Student: The target is polyhydroxyalkanoic acid synthase from Pseudomonadota.

Target sequence: MPDIHIHRDHDLGLARAREIAWKWAEEAEKKFEMECTVIEGEDSDTVEFKRSGVSGELVVAADHFDLQAKLGFLMGAFAGTIQGEIEKNLDALLAGSKGAPRPAAKKAAARKGKGA

Starting minibinder: SIKIIKLIIAFLIRLFEFADEAERRVRELRERDGDGSREREREIEEEDLRRFLRELGRLTREFRREDD

Tutor: All structures and effects on binding here are computed rather than measured, so they may be mistaken.

Student: What does F63R, in the binder's second helix, do?

Tutor: It makes the design less likely to bind, by the model. F63 only grazes target L93, yet with arginine the binder has no reliable placement. So light a contact doesn't explain the loss. The start remains the running best.

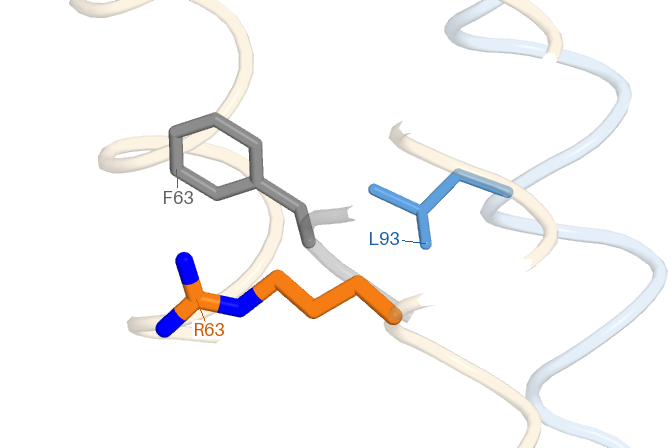
F63R beside target L93, with the old side chain gray, the new one orange and the target blue. Each close-up shows one of several predicted models, with close polar atoms joined by dashes; the description keeps to bonds found in a majority of the models.

Student: And L15M with V26Y, in the first helix?

Tutor: Binding becomes less likely, so both are dropped. L15 rests against target L71 and I82, and V26 against target F73, while the variant's pose is uncertain. Flexible methionine or bulky tyrosine may fit these hydrophobic patches poorly.

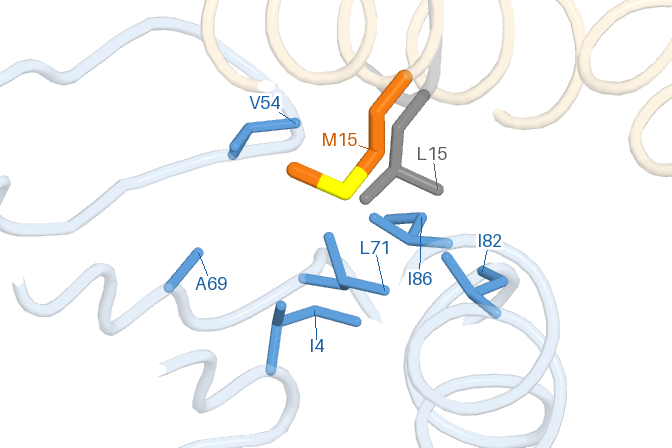
L15M among target residues including V54, L71 and I82.

Student: What about I5L in the first helix?

Tutor: By the model, this design is more likely to bind, and it becomes the running best. Both side chains touch target L12, A17, I20 and F65, but leucine trades target H10 for V60. Branching farther from the backbone may suit this greasy pocket, even though binder S1 loses its hydrogen bond to target D11.

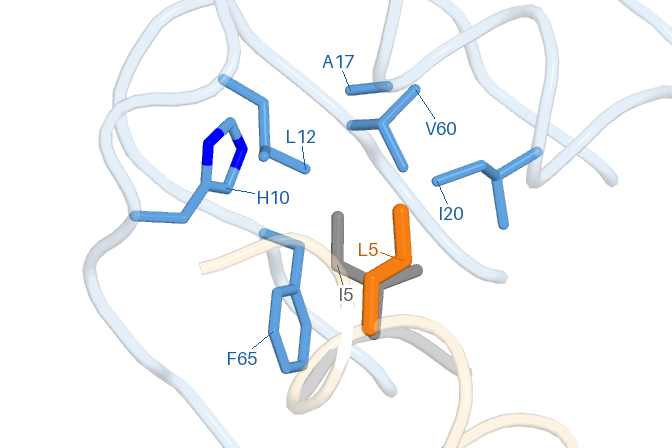
I5L with target H10, L12, A17, I20, V60 and F65.

Student: How does L56Y fare in the second helix?

Tutor: It is far less likely to bind and is discarded. Leucine lies against E85 and I86 on a target helix, and with tyrosine no dependable pose emerges. The ring may be too large for that space.

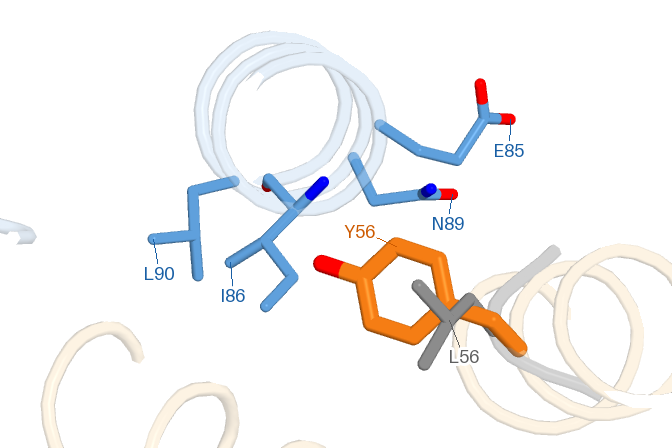
L56Y laid onto the earlier pose, near target E85, I86, N89 and L90.

Student: Suppose I4L, I8L and R64I come together?

Tutor: The model rates binding more likely, and all three carry forward. In the first helix, L4 keeps target F65, L90 and L94 and adds R8 and L93, while L8 keeps target F65 and L67 but loses L90. In the second, I64 retains target L93 and adds G96. Binder E23 also gains a hydrogen bond to target S52. Better hydrophobic packing is plausible, but no single replacement can take the credit.

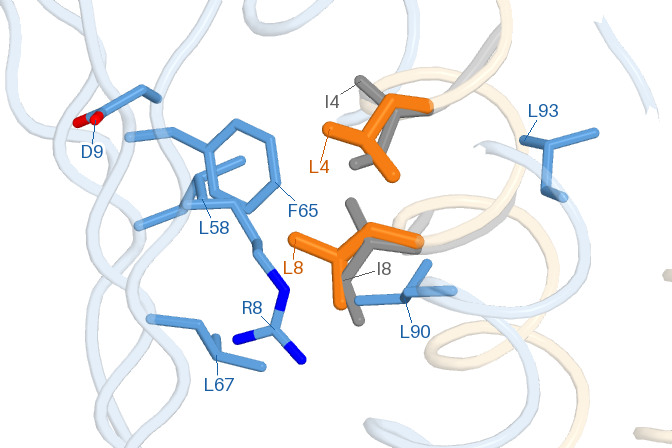
I4L and I8L near target R8, F65, L67, L90 and L93.

Student: What happens with A19T, E45D and L53P?

Tutor: The likelihood of binding falls sharply, and none is kept. A19 has no lasting target contact, E45 touches target F73 and L74, and L53 meets target E85. The variant cannot be placed with confidence. Proline may disrupt the second helix, though its effect isn't isolated.

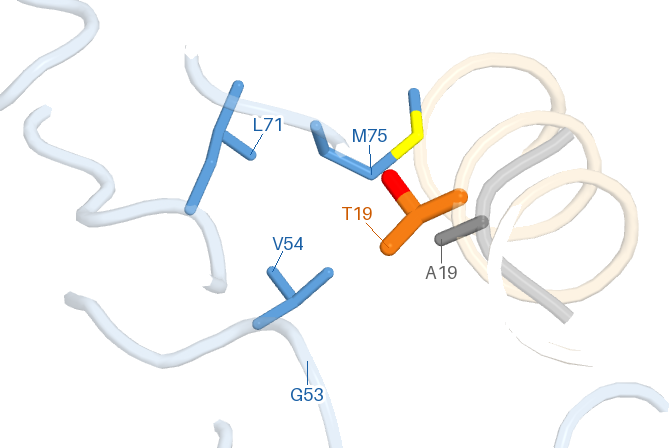
A19T near target G53, V54, L71 and M75.

Student: And F18I, D20P and L56F?

Tutor: That design is much less likely to bind, so the running best stands. F18 brushes target I82, D20 forms a salt bridge with target R51, and L56 sits against target E85 and I86. The new pose is unreliable. Proline removes the charge and could kink the first helix, while phenylalanine could crowd position 56.

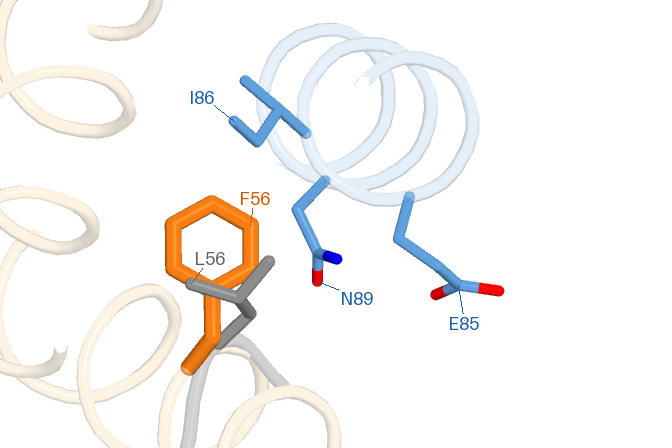
L56F laid onto the earlier pose, beside target E85, I86 and N89.

Student: What of F11Y, I13R and F16Q, all in the first helix?

Tutor: Binding is far less likely, by the model, and they are set aside. F11 contacts target I86, N89 and L90. I13 and F16 share target W24 and F32, with F16 also reaching target M34, F49 and V54. No convincing pose remains, perhaps because polar groups are costly to bury against such nonpolar surfaces.

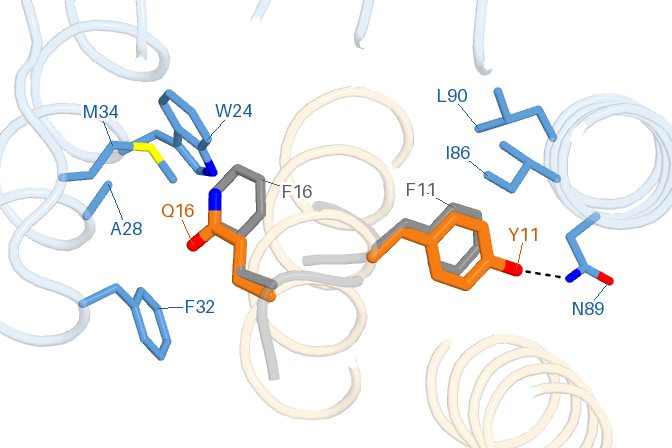
F16Q and F11Y with target W24, F32, M34, I86, N89 and L90.

Student: And F11Q alone?

Tutor: It is about as likely to bind, and F11 stays. Glutamine still touches target I86 and hydrogen-bonds to target N89, but gives up target L90. Binder L4 loses target R8, and binder L56 loses target E85 and I86. The hydrogen bond may offset the lost packing.

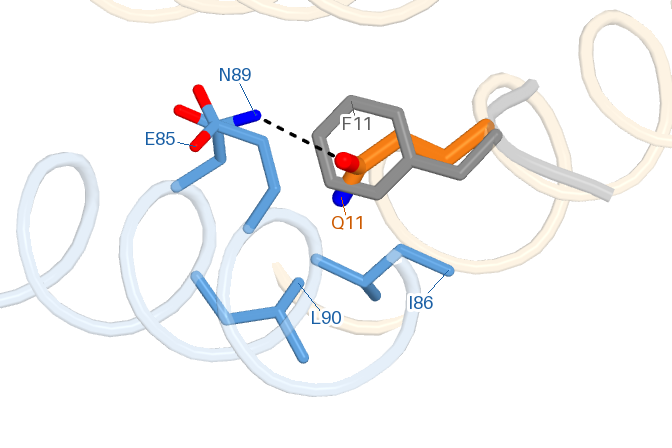
F11Q beside target E85, I86, N89 and L90.

Student: What does L56F do by itself?

Tutor: It leaves the design far less likely to bind and isn't kept. Leucine's fit against target E85 and I86 gives way to an uncertain pose. Since phenylalanine fares like tyrosine, ring bulk seems a likelier cause than the hydroxyl.

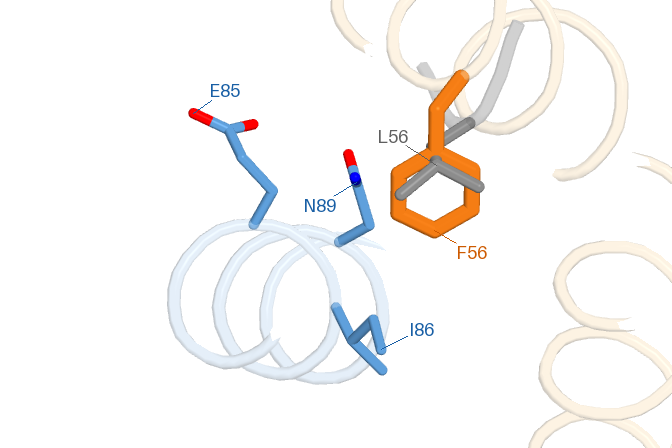
L56F beside target E85, I86 and N89.

Student: How about L4D with F52R?

Tutor: The model finds binding much less likely, so neither carries forward. L4 nestles among target R8, F65, L90, L93 and L94, and F52, in the second helix, covers target I82. The variant has no trustworthy placement. Either charge could be unwelcome in these largely hydrophobic sites.

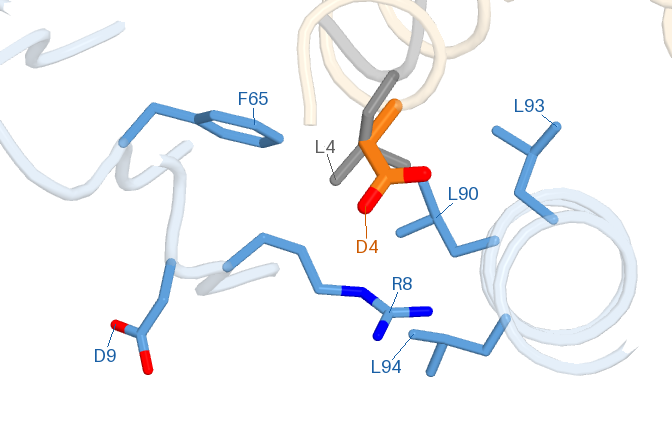
L4D among target R8, F65, L90, L93 and L94.

Student: And K3A with L4A?

Tutor: This design is less likely to bind and is dropped. Position 3 goes from resting on target L93 to skimming it, position 4 retains only target L94, and binder K6 loses target I20. Alanine probably underfills leucine's pocket, although K3A may contribute.

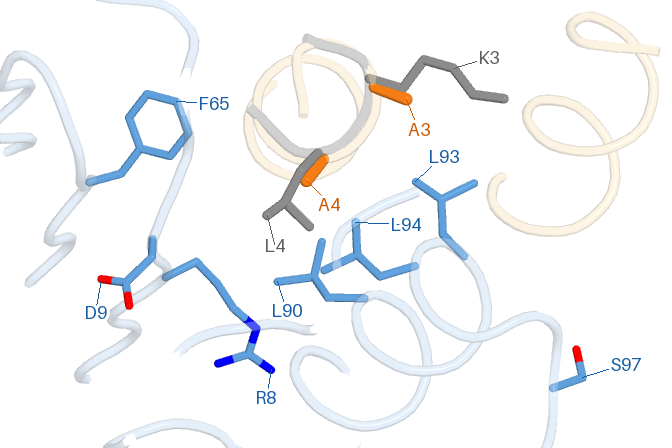
L4A and K3A near target R8, F65, L90, L93 and L94.

Student: What comes of F16N and R30F in the first helix?

Tutor: They make binding far less likely, and both are discarded. R30 has no regular target partner, whereas F16 fits among target W24, F32, M34, F49 and V54. The new pose is doubtful. Losing that ring to a small polar group is the likelier cause, but the replacements aren't separated.

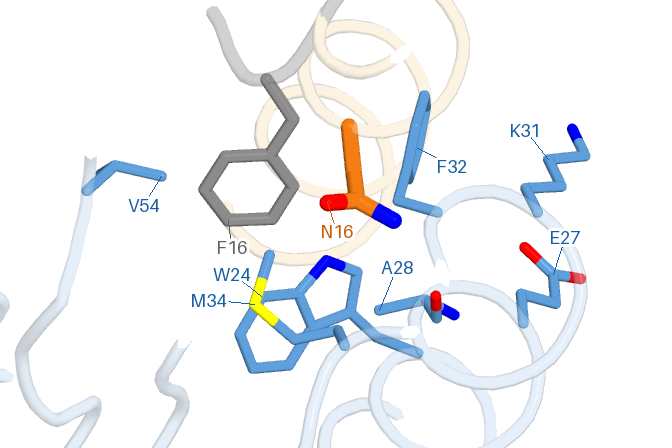
F16N laid onto the earlier pose, near target W24, F32, M34 and V54.

Student: What about D68L, at the binder's C-terminus?

Tutor: The likelihood of binding is essentially unchanged, so D68 stays. Neither side chain keeps contact with the target, which probably explains the indifference.

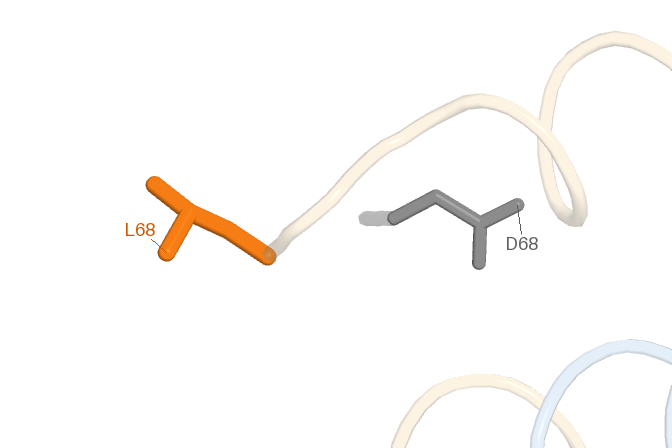
D68L with the old binder laid onto the new pose and no target residue near enough to draw.

Student: And I2A with I9L, in the first helix?

Tutor: This pair is more likely to bind, by the model, and joins the running best. I2 lies against target L12 and I20, which alanine only brushes. I9 touches target I20 and W24, while L9 packs against W24 and adds a hydrogen bond to it involving the backbone. That may outweigh binder L15 losing target L71 and binder E23 losing its bond to target S52, though either replacement could be responsible.

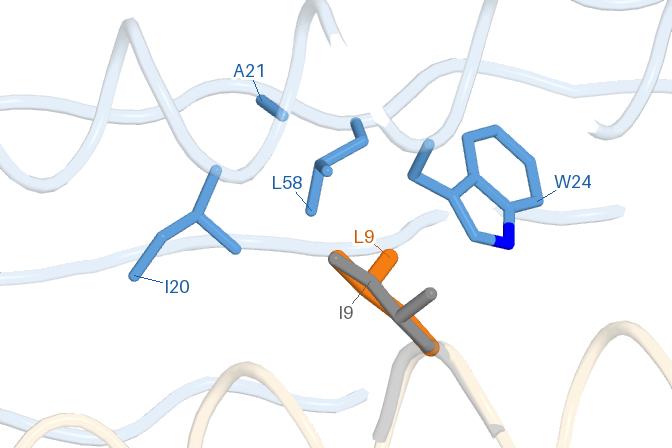
I9L with target I20, A21, W24 and L58.

Student: How do K3M, D20A and L53K fare?

Tutor: Binding is less likely, and none is retained. Position 3 loosens its contact with target L93, alanine gives up the salt bridge to target R51, and K53 touches target E85 as leucine does. Packing shifts elsewhere, with binder L12 gaining target F49 but binder F16 losing target W24 and F49. The missing bridge or F16's reduced packing could account for it.

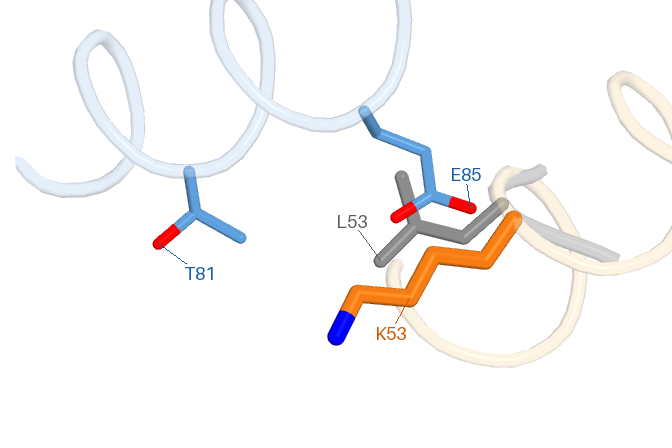
L53K beside target T81 and E85.

Student: What about E45A and L56T in the second helix?

Tutor: By the model, binding becomes more likely, making this the running best. Position 45 keeps target F78 but loses L74, and position 56 leaves target I86 to graze E85 and N89. Binder E23 gains hydrogen bonds to target S52 and the backbone of G53. Those bonds, or removing a charge beside target F78, may help, but neither replacement is tested alone.

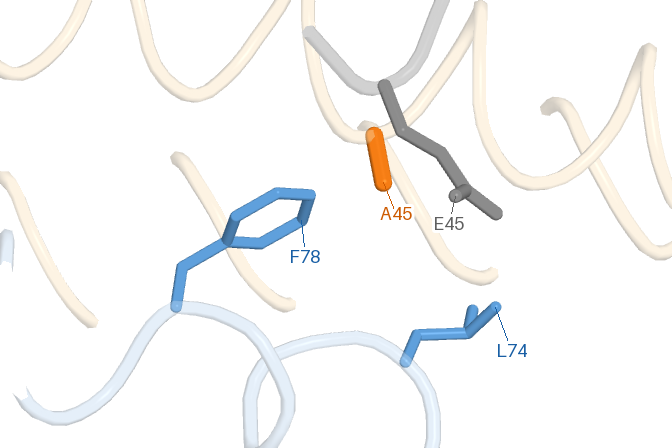
E45A beside target L74 and F78.

Student: And F11Q together with D68Q?

Tutor: Binding is about equally likely, and neither is adopted. Q11 again keeps target I86, loses L90 and hydrogen-bonds to N89, while position 68 stays off the interface. Binder E23 gains a salt bridge to target R51, but binder K3, L4 and L15 lose some packing, so the effects may cancel.

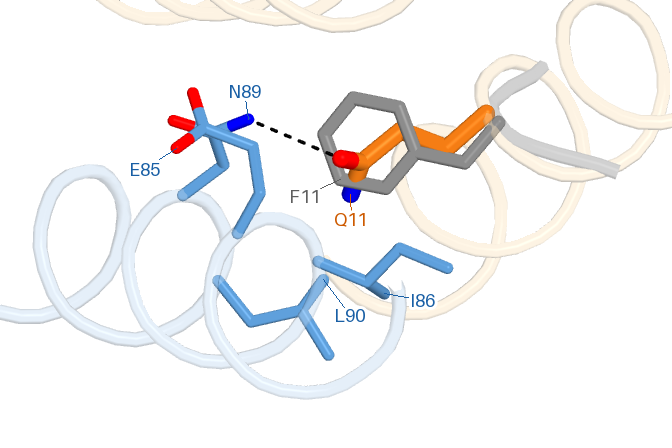
F11Q with target E85, I86, N89 and L90.

Student: What does L53I do in the second helix?

Tutor: It makes binding no more or less likely to any clear degree, so L53 remains. Isoleucine keeps target E85 and loses T81, suggesting that the latter contact matters little.

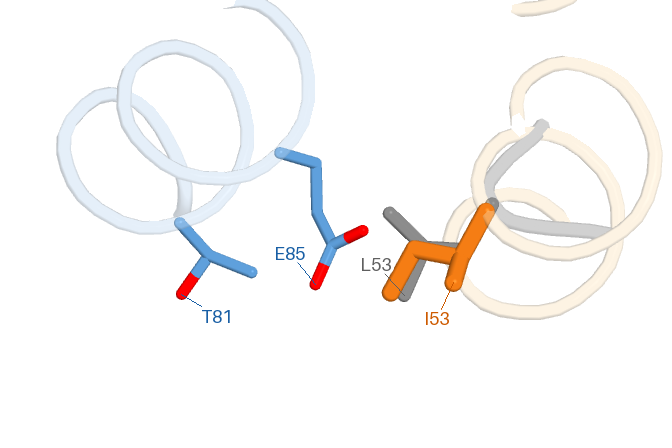
L53I beside target T81 and E85.

Student: Which design is best overall?

Tutor: The one carrying I2A, I4L, I5L, I8L, I9L, E45A, L56T and R64I. By the model, it is far more likely to bind than the start, and its interface is confidently predicted.

Its sequence: SAKLLKLLLAFLIRLFEFADEAERRVRELRERDGDGSREREREIAEEDLRRFLRETGRLTREFIREDD

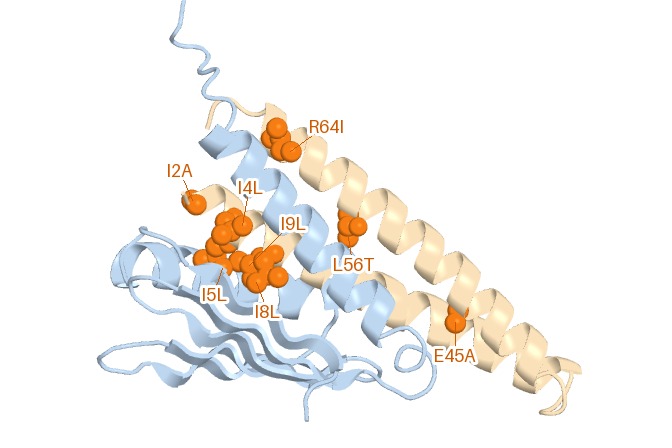
The final complex, with the target pale blue, the binder pale orange and side chains that differ from the start as orange spheres.

Student: So what does this target want from a binder?

Tutor: The predictions favor a hydrophobic face on the first helix. Leucines at 4, 5, 8 and 9 meet the surface around target I20, W24, F65 and L90, though only L5's benefit is isolated. Binder I13 and F16 cover target W24 and F32, and binder L15 reaches target I82. Position 11 accepts phenylalanine or glutamine. Farther along, the acidic binder residues D20 and E23 make polar contacts with target R51, S52 and G53.

On the second helix, the favored design sets nonpolar A45, L49 and F52 against target F78 and I82, and I64 against target L93. Position 56 accommodates leucine or threonine, but both aromatic rings tried there are strongly disfavored. With less certainty, since those replacements come in groups, the predictions also argue against prolines within the helices, charges at 4 or 52, a small side chain at 4, polar ones at 16, and losing D20's salt bridge.